The target is the acyl carrier protein of Coprococcus catus.

Target sequence: MTRDQVKDIVFRTFTDVIADDEIEITEDSGIMDDLDMDSIEMQEVFSDLEEEFEVEILDSMLKRMITIGDVIDVMTELQGKAD

Starting antibody Fv, each chain numbered sequentially: VH: QVQLQESGPGLVKPSETLSLTCTVSGGSVSSRRAYWGWIRQPPGKGLEWIGSISHSGSTNYNPSLKSRVTISVDTSKNQFSLKMNSMTAADTAVYYCARIHVRPDRRGIYYPRVYFAYWGQGTLVTVSS VL: QSALTQPPSVSGAPGQRVAISCTGSSANIGAGAGVHWYQQLPRTAPKLLIYGNSKRISGVPDRFSGSQSGTSASLVITGLQPEDEADYFCQSLDSSTLHWVFGTGTKVTVL

This is the structural model for those sequences.
């Protein structure tokens, strides 16, 4: 998958959990700071991403995920390795 | 982290109105994606949902309780509240407030996953003369 | 009036496997409404354990697992530990009314 294809899936997944048309999601959005997500909402997103991409997200990878852009980058790396 | 705490009287006389408040911390009661609910549990028994309220003020009440129940939000105090009229001994229970998550199921099921993500500690309300 | 049926109690020795059934209908579990599980330790509030049939909340040991088939769901505890002694409730949603439906509750006893 291309980074743009990964981006579309990641944005959809966050949008489904946030469920608020007034919040604009960008690659620069801070997951905790800008999106005000609680810990269960974060887990909902990451669990959905693991299912969608058929990969496991390790704790060390979670530490890298500060912004939505970081999530796209990590998932793109994992998608390439799962092949 | 979202935290919830119930407050209100532990004793209510028969026929009187119960008034409970839930104080929300670590999150906003005005969050557009959150629903706020009340559940009760009679001693030694199961869970019974009472109702919920959305950020927009839309309510959903258990039909068996609907005639006696009002749920409201106070955004200035970051609280939501339960009023239940005409209390009887059968209403003796632990009352919990909760944050409810409503999530779409994108695997081809056109109907949301709805669950009680965070719970308060509970407060016992006894209805006795 | 719960619409989801659970056994009143199950028991096992430490290290054993126990399973808790949650039986619904075509109007809730059978409609694909998702099944969620709550653990209530003695004298405490319920807490979310599993959501969406099988997804464990962070911090829940992987000896807890959930599944759904047809109109029923199951919570399985392998390697049973003394701290697992609690009440367990399933919950789903009625597809027509969009009202919550709780299970009747199951007490797990560790022998």
């Amino acid at each position: 998958m291309t980074r743009d294809q990964v981006k579309d899936i990641v944005f959809r997944t966050f949008t489904d959990v946030i469920a608020d048309d007034e919040i604009e999601i960008t690659e620069d959005s801070g997951i905790m700071d800008d999106l005000d997500m609680d810990s269960i909402e974060m887990q909902e997103v990451f669990s959905d991403l693991e299912e969608e991409f058929e990969v496991e997200i390790l704790d060390s990878m979670l530490k890298r995920m500060i912004t939505i852009g970081d999530v796209i980058d990590v998932m793109t790396e994992l998608q390439g390795k799962a092949d | 982290q979202v935290q919830l705490q119930e407050s209100g009287p532990g004793l209510v006389k028969p026929s009187e109105t119960l008034s409970l408040t839930c104080t929300v911390s670590g999150g906003s009661v005005s969050s557009r994606r959150a629903y706020w609910g009340w559940i009760r549990q009679p001693p030694g028994k199961g869970l019974e949902w009472i109702g919920s309220i959305s950020h927009s003020g839309s309510t959903n009440y258990n039909p068996s309780l609907k005639s006696r129940v009002t749920i409201s939000v106070d955004t200035s105090k970051n609280q939501f509240s339960l009023k239940m009229n005409s209390m009887t001994a059968a209403d003796t229970a632990v009352y919990y407030c909760a944050r409810i998550h409503v999530r779409p199921d994108r695997r081809g099921i056109y109907y949301p996953r709805v669950y009680f993500a965070y719970w308060g500690q509970g407060t016992l309300v006894t209805v006795s003369s | 009036q719960s619409a989801l049926t659970q056994p009143p109690s199950v028991s096992g020795a430490p290290g054993q496997r126990v399973a808790i059934s949650c039986t619904g209908s075509s109007a809730n579990i059978g409609a694909g409404a998702g099944v969620h599980w709550y653990q209530q330790l003695p004298r405490t509030a319920p807490k979310l354990l599993i959501y969406g049939n099988s997804k464990r909340i962070s911090g829940v040991p992987d000896r807890f697992s959930g599944s759904q088939s047809g109109t029923s769901a199951s919570l399985v505890i392998t390697g049973l530990q003394p701290e697992d002694e609690a009440d367990y409730f399933c919950q789903s949603l009625d597809s027509s009314t969009l009202h919550w439906v709780f299970g009747t509750g199951t007490k797990v006893t560790v022998l």

All structures and binding outcomes here are computed predictions, not laboratory measurements.

Trial 1 takes the starting design as the baseline. Is binding lost with heavy-chain R to D at position 32 and R to H at 99, plus light-chain I to Q at 57?

Result: Yes, predicted binding declines sharply. Heavy-chain R32 had paired with target E22, and R99 with target D38 and E41, while light-chain I57 lay against target I40. The variant cannot be placed reliably, but removing positive charge plausibly hurts on this acidic surface.

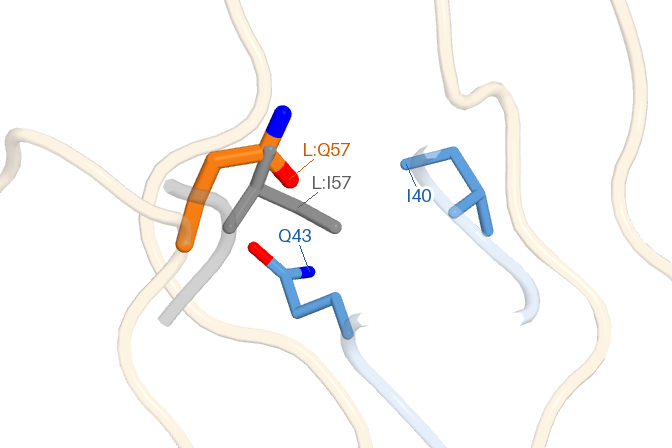
Light-chain I to Q at 57, with the old side chain gray, the new one orange and target I40 and Q43 blue. These views use one predicted model apiece and draw its polar contacts as dashes; a bond that most other predictions lack is treated as absent in the text.

Trial 2. Is the binder worse after heavy-chain R to K at position 32, R to Y at 33 and P to K at 104?

Result: Yes, it is predicted to bind worse. No dependable arrangement emerges. In CDR-H1, R33 had bonded to target E41 and the backbone of L35 and D36, a network tyrosine probably cannot reproduce, though the other edits may contribute.

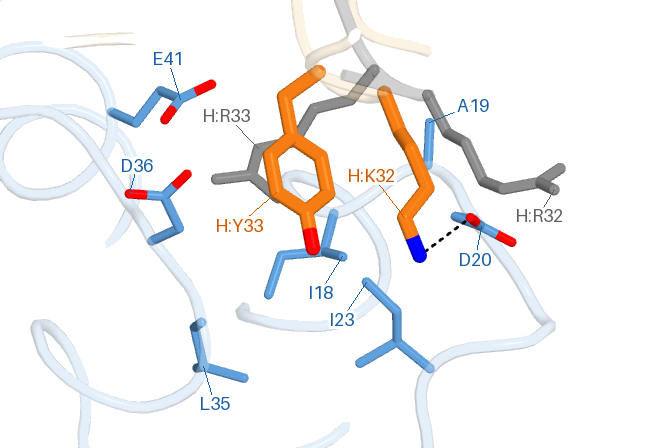
Heavy-chain R to Y at 33 and R to K at 32, near target I18, D20, L35, D36 and E41.

Trial 3. True or false: heavy-chain Y to S at position 118 would favor binding.

Result: False; it is predicted to disfavor binding. This CDR-H3 tyrosine covered target D38 and I40 and hydrogen-bonded along D38 to I40. The variant's placement is uncertain, but serine is probably too small to cover that patch.

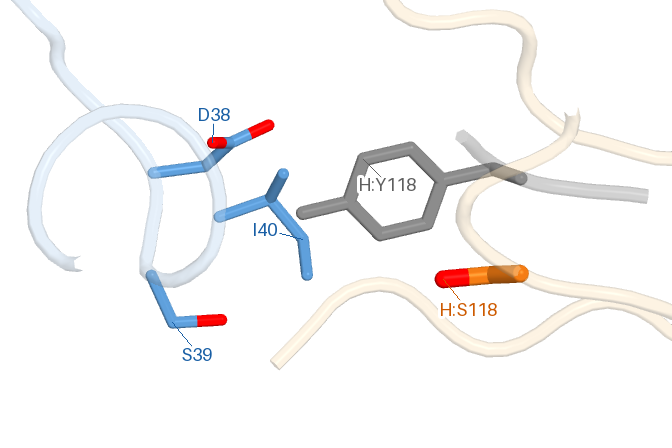
Heavy-chain Y to S at 118, beside target D38, S39 and I40.

Trial 4. Does the binder hold on differently with heavy-chain R to I at position 33, H to L at 101, P to L at 104 and Y to R at 118?

Result: Yes, its predicted hold is much weaker, with no trustworthy binding geometry. Isoleucine and leucine cannot replace R33's salt bridge to target E41 or H101's hydrogen bond to target E44, although no single edit can be blamed.

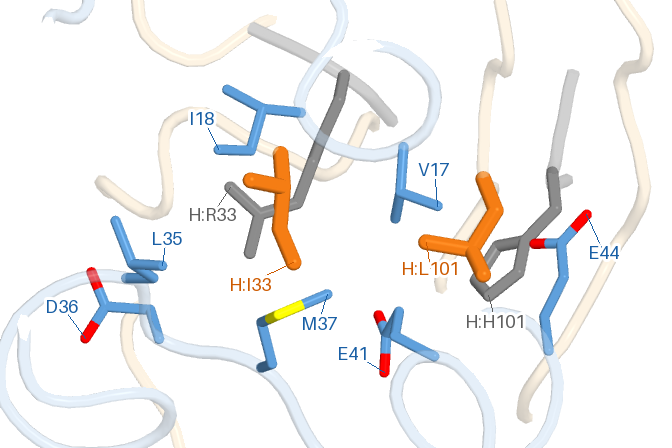
Heavy-chain R to I at 33 and H to L at 101, near target I18, L35, E41 and E44.

Trial 5. How do heavy-chain P to R at position 104 and R to W at 113, plus light-chain S to T at 58, affect the binder?

Result: It is predicted to outperform the baseline. In CDR-H3, proline only rested against target D16. R104 also touches target A19, pairs with D21 and bonds backbone to backbone with D16. W113 gives up a marginal contact with target D48, and light-chain T58 adds a side-chain hydrogen bond to target Q43. The edits share the credit and form the new baseline.

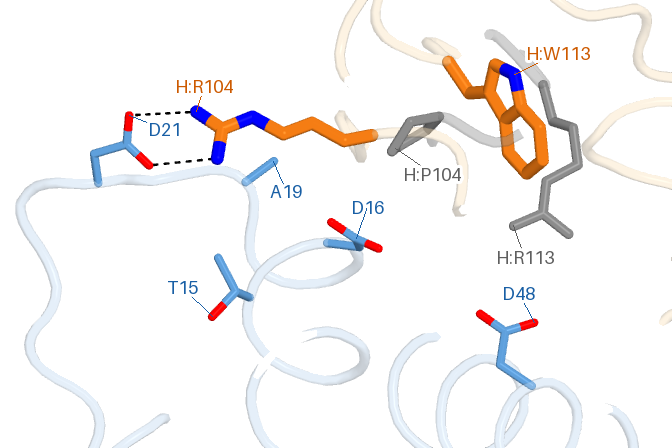
Heavy-chain P to R at 104 and R to W at 113, with target D16, A19, D21 and D48.

Trial 6. Is binding lost with heavy-chain Y to R at position 118?

Result: Yes, predicted binding declines. Arginine gains a salt bridge with target D38, but loses tyrosine's close fit against it and the bond to target I40's backbone. With serine also losing, the site seems to prefer a broad ring, even over complementary charge.

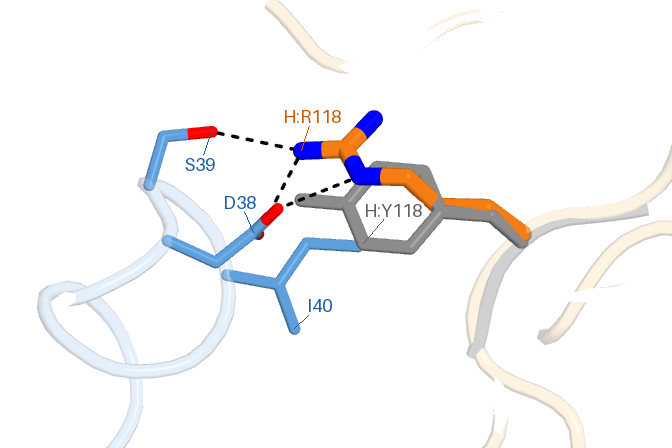
Heavy-chain Y to R at 118, beside target D38, S39 and I40.

Trial 7. Is the binder worse after heavy-chain R to K at position 99, D to F at 105 and R to W at 106, plus light-chain Y to D at 51?

Result: Yes, it is predicted to bind far worse. K99 still pairs with target D38, and position 105 still only grazes D16. W106 abandons salt bridges with target E51 and E52 to lie against R12, T13 and D16, while light-chain D51 puts negative charge beside target E44. Both charge changes are plausible causes.

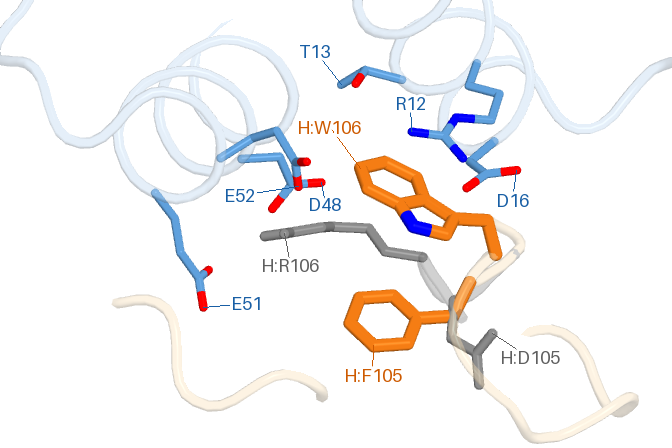
Heavy-chain R to W at 106 and D to F at 105, with target R12, D16, E51 and E52.

Trial 8. True or false: light-chain Y to M at position 51 would favor binding.

Result: False; it is predicted to disfavor binding. Either side chain at this framework position rests against target E44, so the contacts do not explain the decline.

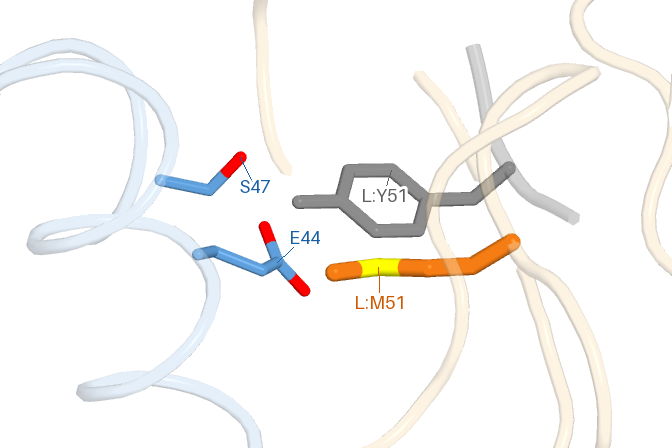
Light-chain Y to M at 51, near target E44 and S47.

Trial 9. Does the binder hold on differently with heavy-chain A to G at position 34 and Y to W at 118, plus light-chain Y to M at 51 and K to R at 55?

Result: Yes, it is predicted to hold on better, and all four edits enter the baseline. Heavy-chain W118 keeps a ring over target D38 and I40, despite losing bonds to S39 and I40. Position 34 stays out of contact. In CDR-L2, R55 preserves salt bridges with target D48 and E51. Light-chain M51, still against target E44, lost on its own, so the other edits probably offset it or change its setting.

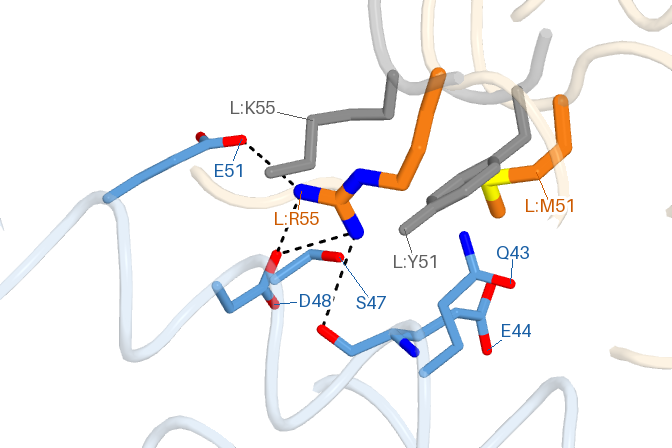
Light-chain K to R at 55 and Y to M at 51, near target E44, S47, D48 and E51.

Trial 10. How does light-chain G to A at position 34 affect the binder?

Result: It is predicted to outperform the baseline, and the edit is kept. Neither residue at this CDR-L1 position makes lasting target contact. However, heavy-chain W113 now meets target E44 and light-chain M51 reaches target I40, suggesting that alanine helps indirectly, perhaps by steadying neighboring loops.

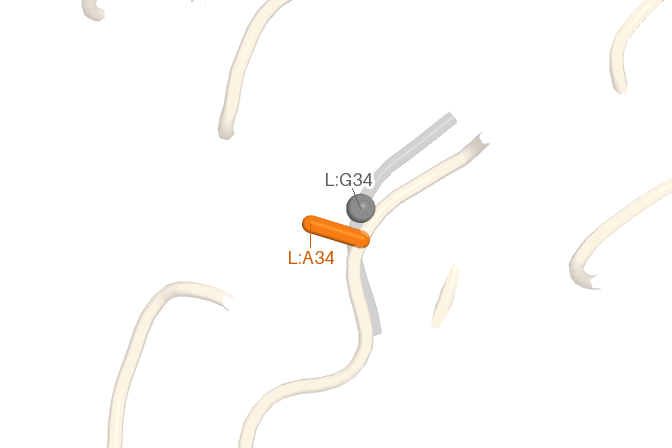
Light-chain G to A at 34, with no target residue close enough to draw.

Trial 11. Is binding lost with heavy-chain H to K at position 101, V to E at 102 and R to T at 104, plus light-chain M to I at 51?

Result: Yes, predicted binding falls steeply, and the binder shifts. K101 pairs with target D38 and E41 but gives up histidine's fit against I40 and E41. E102 brings negative charge near an acidic surface, T104 loses the salt bridge to target D21, and light-chain I51 no longer reaches target I40. Any of these might outweigh the new bonds.

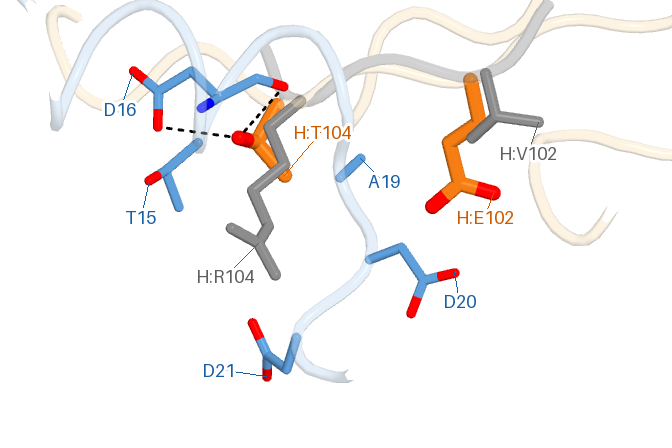
Heavy-chain R to T at 104 and V to E at 102, near target D16, A19, D20 and D21.

Trial 12. Is the binder worse after heavy-chain H to G at position 101, plus light-chain R to N at 55 and D to E at 94?

Result: Yes, it is predicted to bind much worse. Glycine loses H101's contacts with target D38, I40 and E41, and neutral N55 loses salt bridges with target E44, D48 and E51. Light-chain position 94 stays off the interface, making the other edits likelier causes.

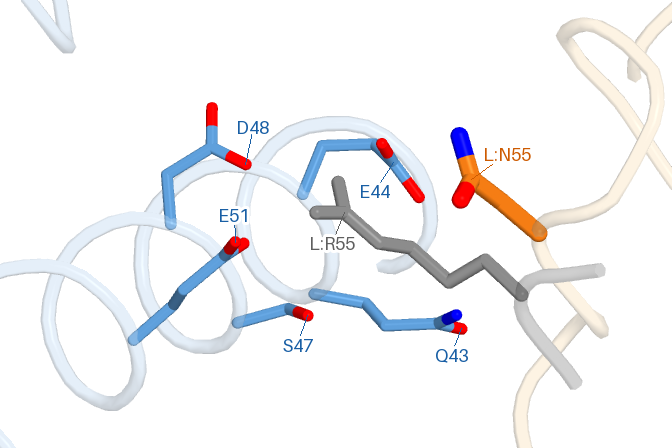
Light-chain R to N at 55, facing target E44, S47, D48 and E51.

Trial 13. True or false: heavy-chain S to M at position 31, R to K at 103, Y to H at 115 and A to G at 117 would together favor binding.

Result: False; they are predicted to disfavor it strongly. M31 loses a hydrogen bond to target D36. K103 pairs with target D48 but no longer with E44. H115 still bonds to target E44 but leaves I40, which position 117 only brushes either way. These losses probably add up.

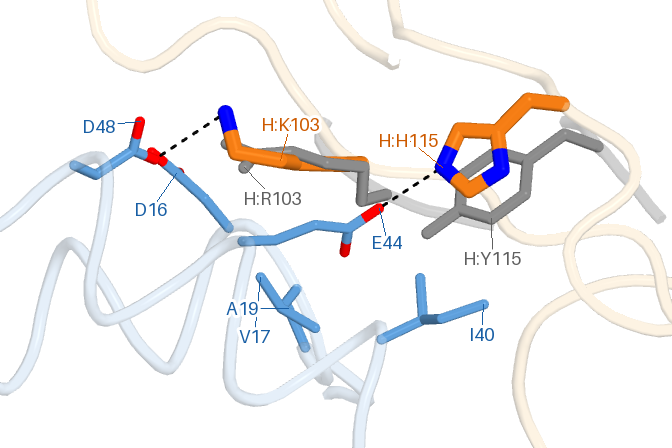
Heavy-chain R to K at 103 and Y to H at 115, near target V17, I40, E44 and D48.

Trial 14. Does the binder hold on differently with heavy-chain R to N at position 103, plus light-chain M to R at 51 and I to L at 57?

Result: Yes, its predicted hold weakens greatly, and where it sits becomes unclear. Asparagine cannot reproduce R103's salt bridges to target E44 and D48, and light-chain R51 may suit target I40 less than methionine did. Light-chain I57 had been only a marginal contact.

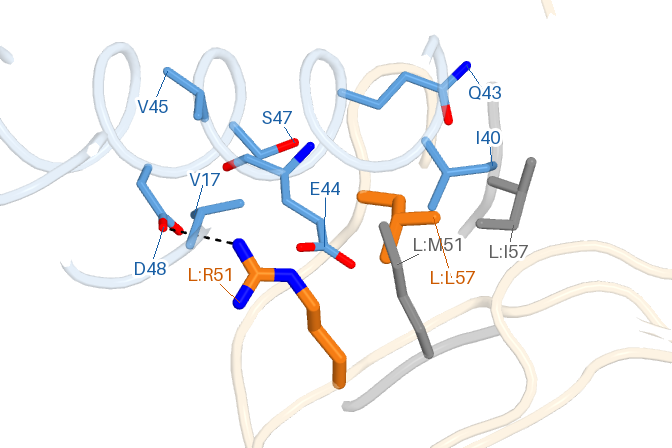
Light-chain M to R at 51 and I to L at 57, near target I40, Q43 and E44.

Trial 15. How does heavy-chain R to Y at position 99 affect the binder?

Result: It is predicted to underperform the baseline. R99 now only skims target D36 and D38, yet replacing it costs heavy-chain S31 its bond to target D36, and heavy-chain W113 and light-chain R55 their contacts with target E44. Arginine may contribute longer-range attraction or support CDR-H3.

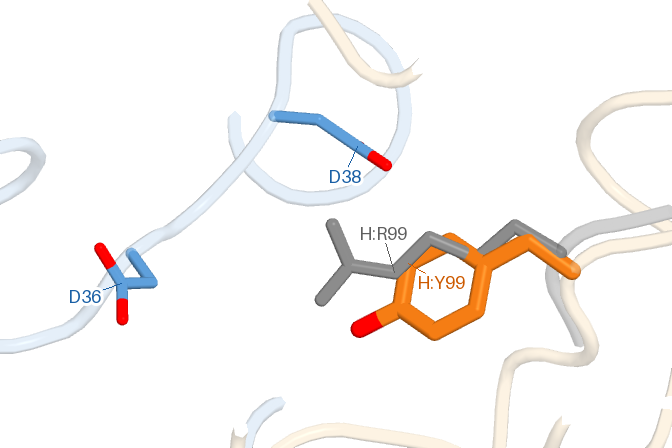
Heavy-chain R to Y at 99, near target D36 and D38.

Trial 16. Is binding lost with heavy-chain H to S at position 101, plus light-chain R to K at 55 and T to S at 58?

Result: Yes, predicted binding drops markedly. S101 leaves target D38 and I40, K55 loses the salt bridge to target E44, and S58 keeps only its backbone bond to target Q43. The light-chain edits restore starting residues, which casts suspicion on position 101 without isolating it.

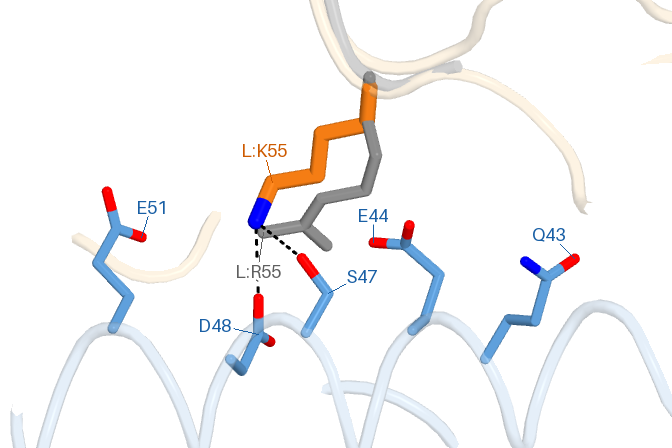
Light-chain R to K at 55, near target E44, S47, D48 and E51.

The best design combines the edits of trials 5, 9 and 10. It has a confidently modelled interface and is predicted to bind far better than the start.

Final sequence: VH: QVQLQESGPGLVKPSETLSLTCTVSGGSVSSRRGYWGWIRQPPGKGLEWIGSISHSGSTNYNPSLKSRVTISVDTSKNQFSLKMNSMTAADTAVYYCARIHVRRDRRGIYYPWVYFAWWGQGTLVTVSS VL: QSALTQPPSVSGAPGQRVAISCTGSSANIGAGAAVHWYQQLPRTAPKLLIMGNSRRITGVPDRFSGSQSGTSASLVITGLQPEDEADYFCQSLDSSTLHWVFGTGTKVTVL

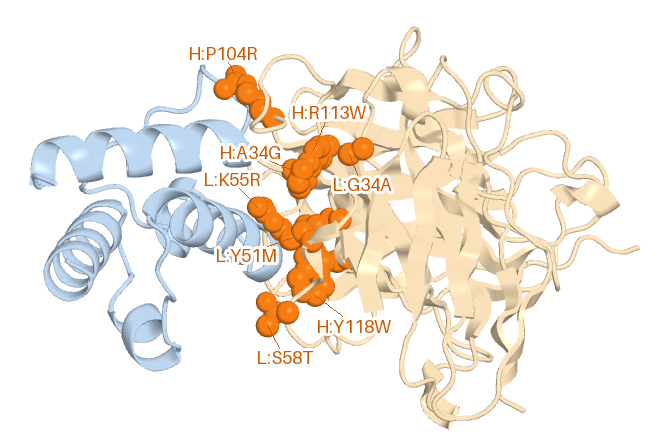
The final complex, with the target pale blue, the binder pale orange and side chains that differ from the start as orange spheres.

The predictions favor arginines spread across this acidic target. Heavy-chain R32 and R104 meet the target's D20 to E22 loop, and R33 meets E41. Heavy-chain R103 and R106, with light-chain R55, cover target E44, D48, E51 and E52. Heavy-chain R99 is preferred over tyrosine despite little direct contact.

Around target D38 and I40, they favor rings: tyrosine or tryptophan at heavy-chain 118, and probably H101 and Y115. Every variant replacing H101 fared far worse, though always alongside other edits. Small hydrogen-bonding side chains appear to suit the edges, with heavy-chain S31 at target D36 and light-chain T58 at target Q43. Behind the interface, alanine is favored over glycine at light-chain 34.

The predictions argue against serine or arginine at heavy-chain 118 and against light-chain M51 as a lone edit. Less directly, they discourage removing salt-bridging arginines or adding acidic side chains that face the target.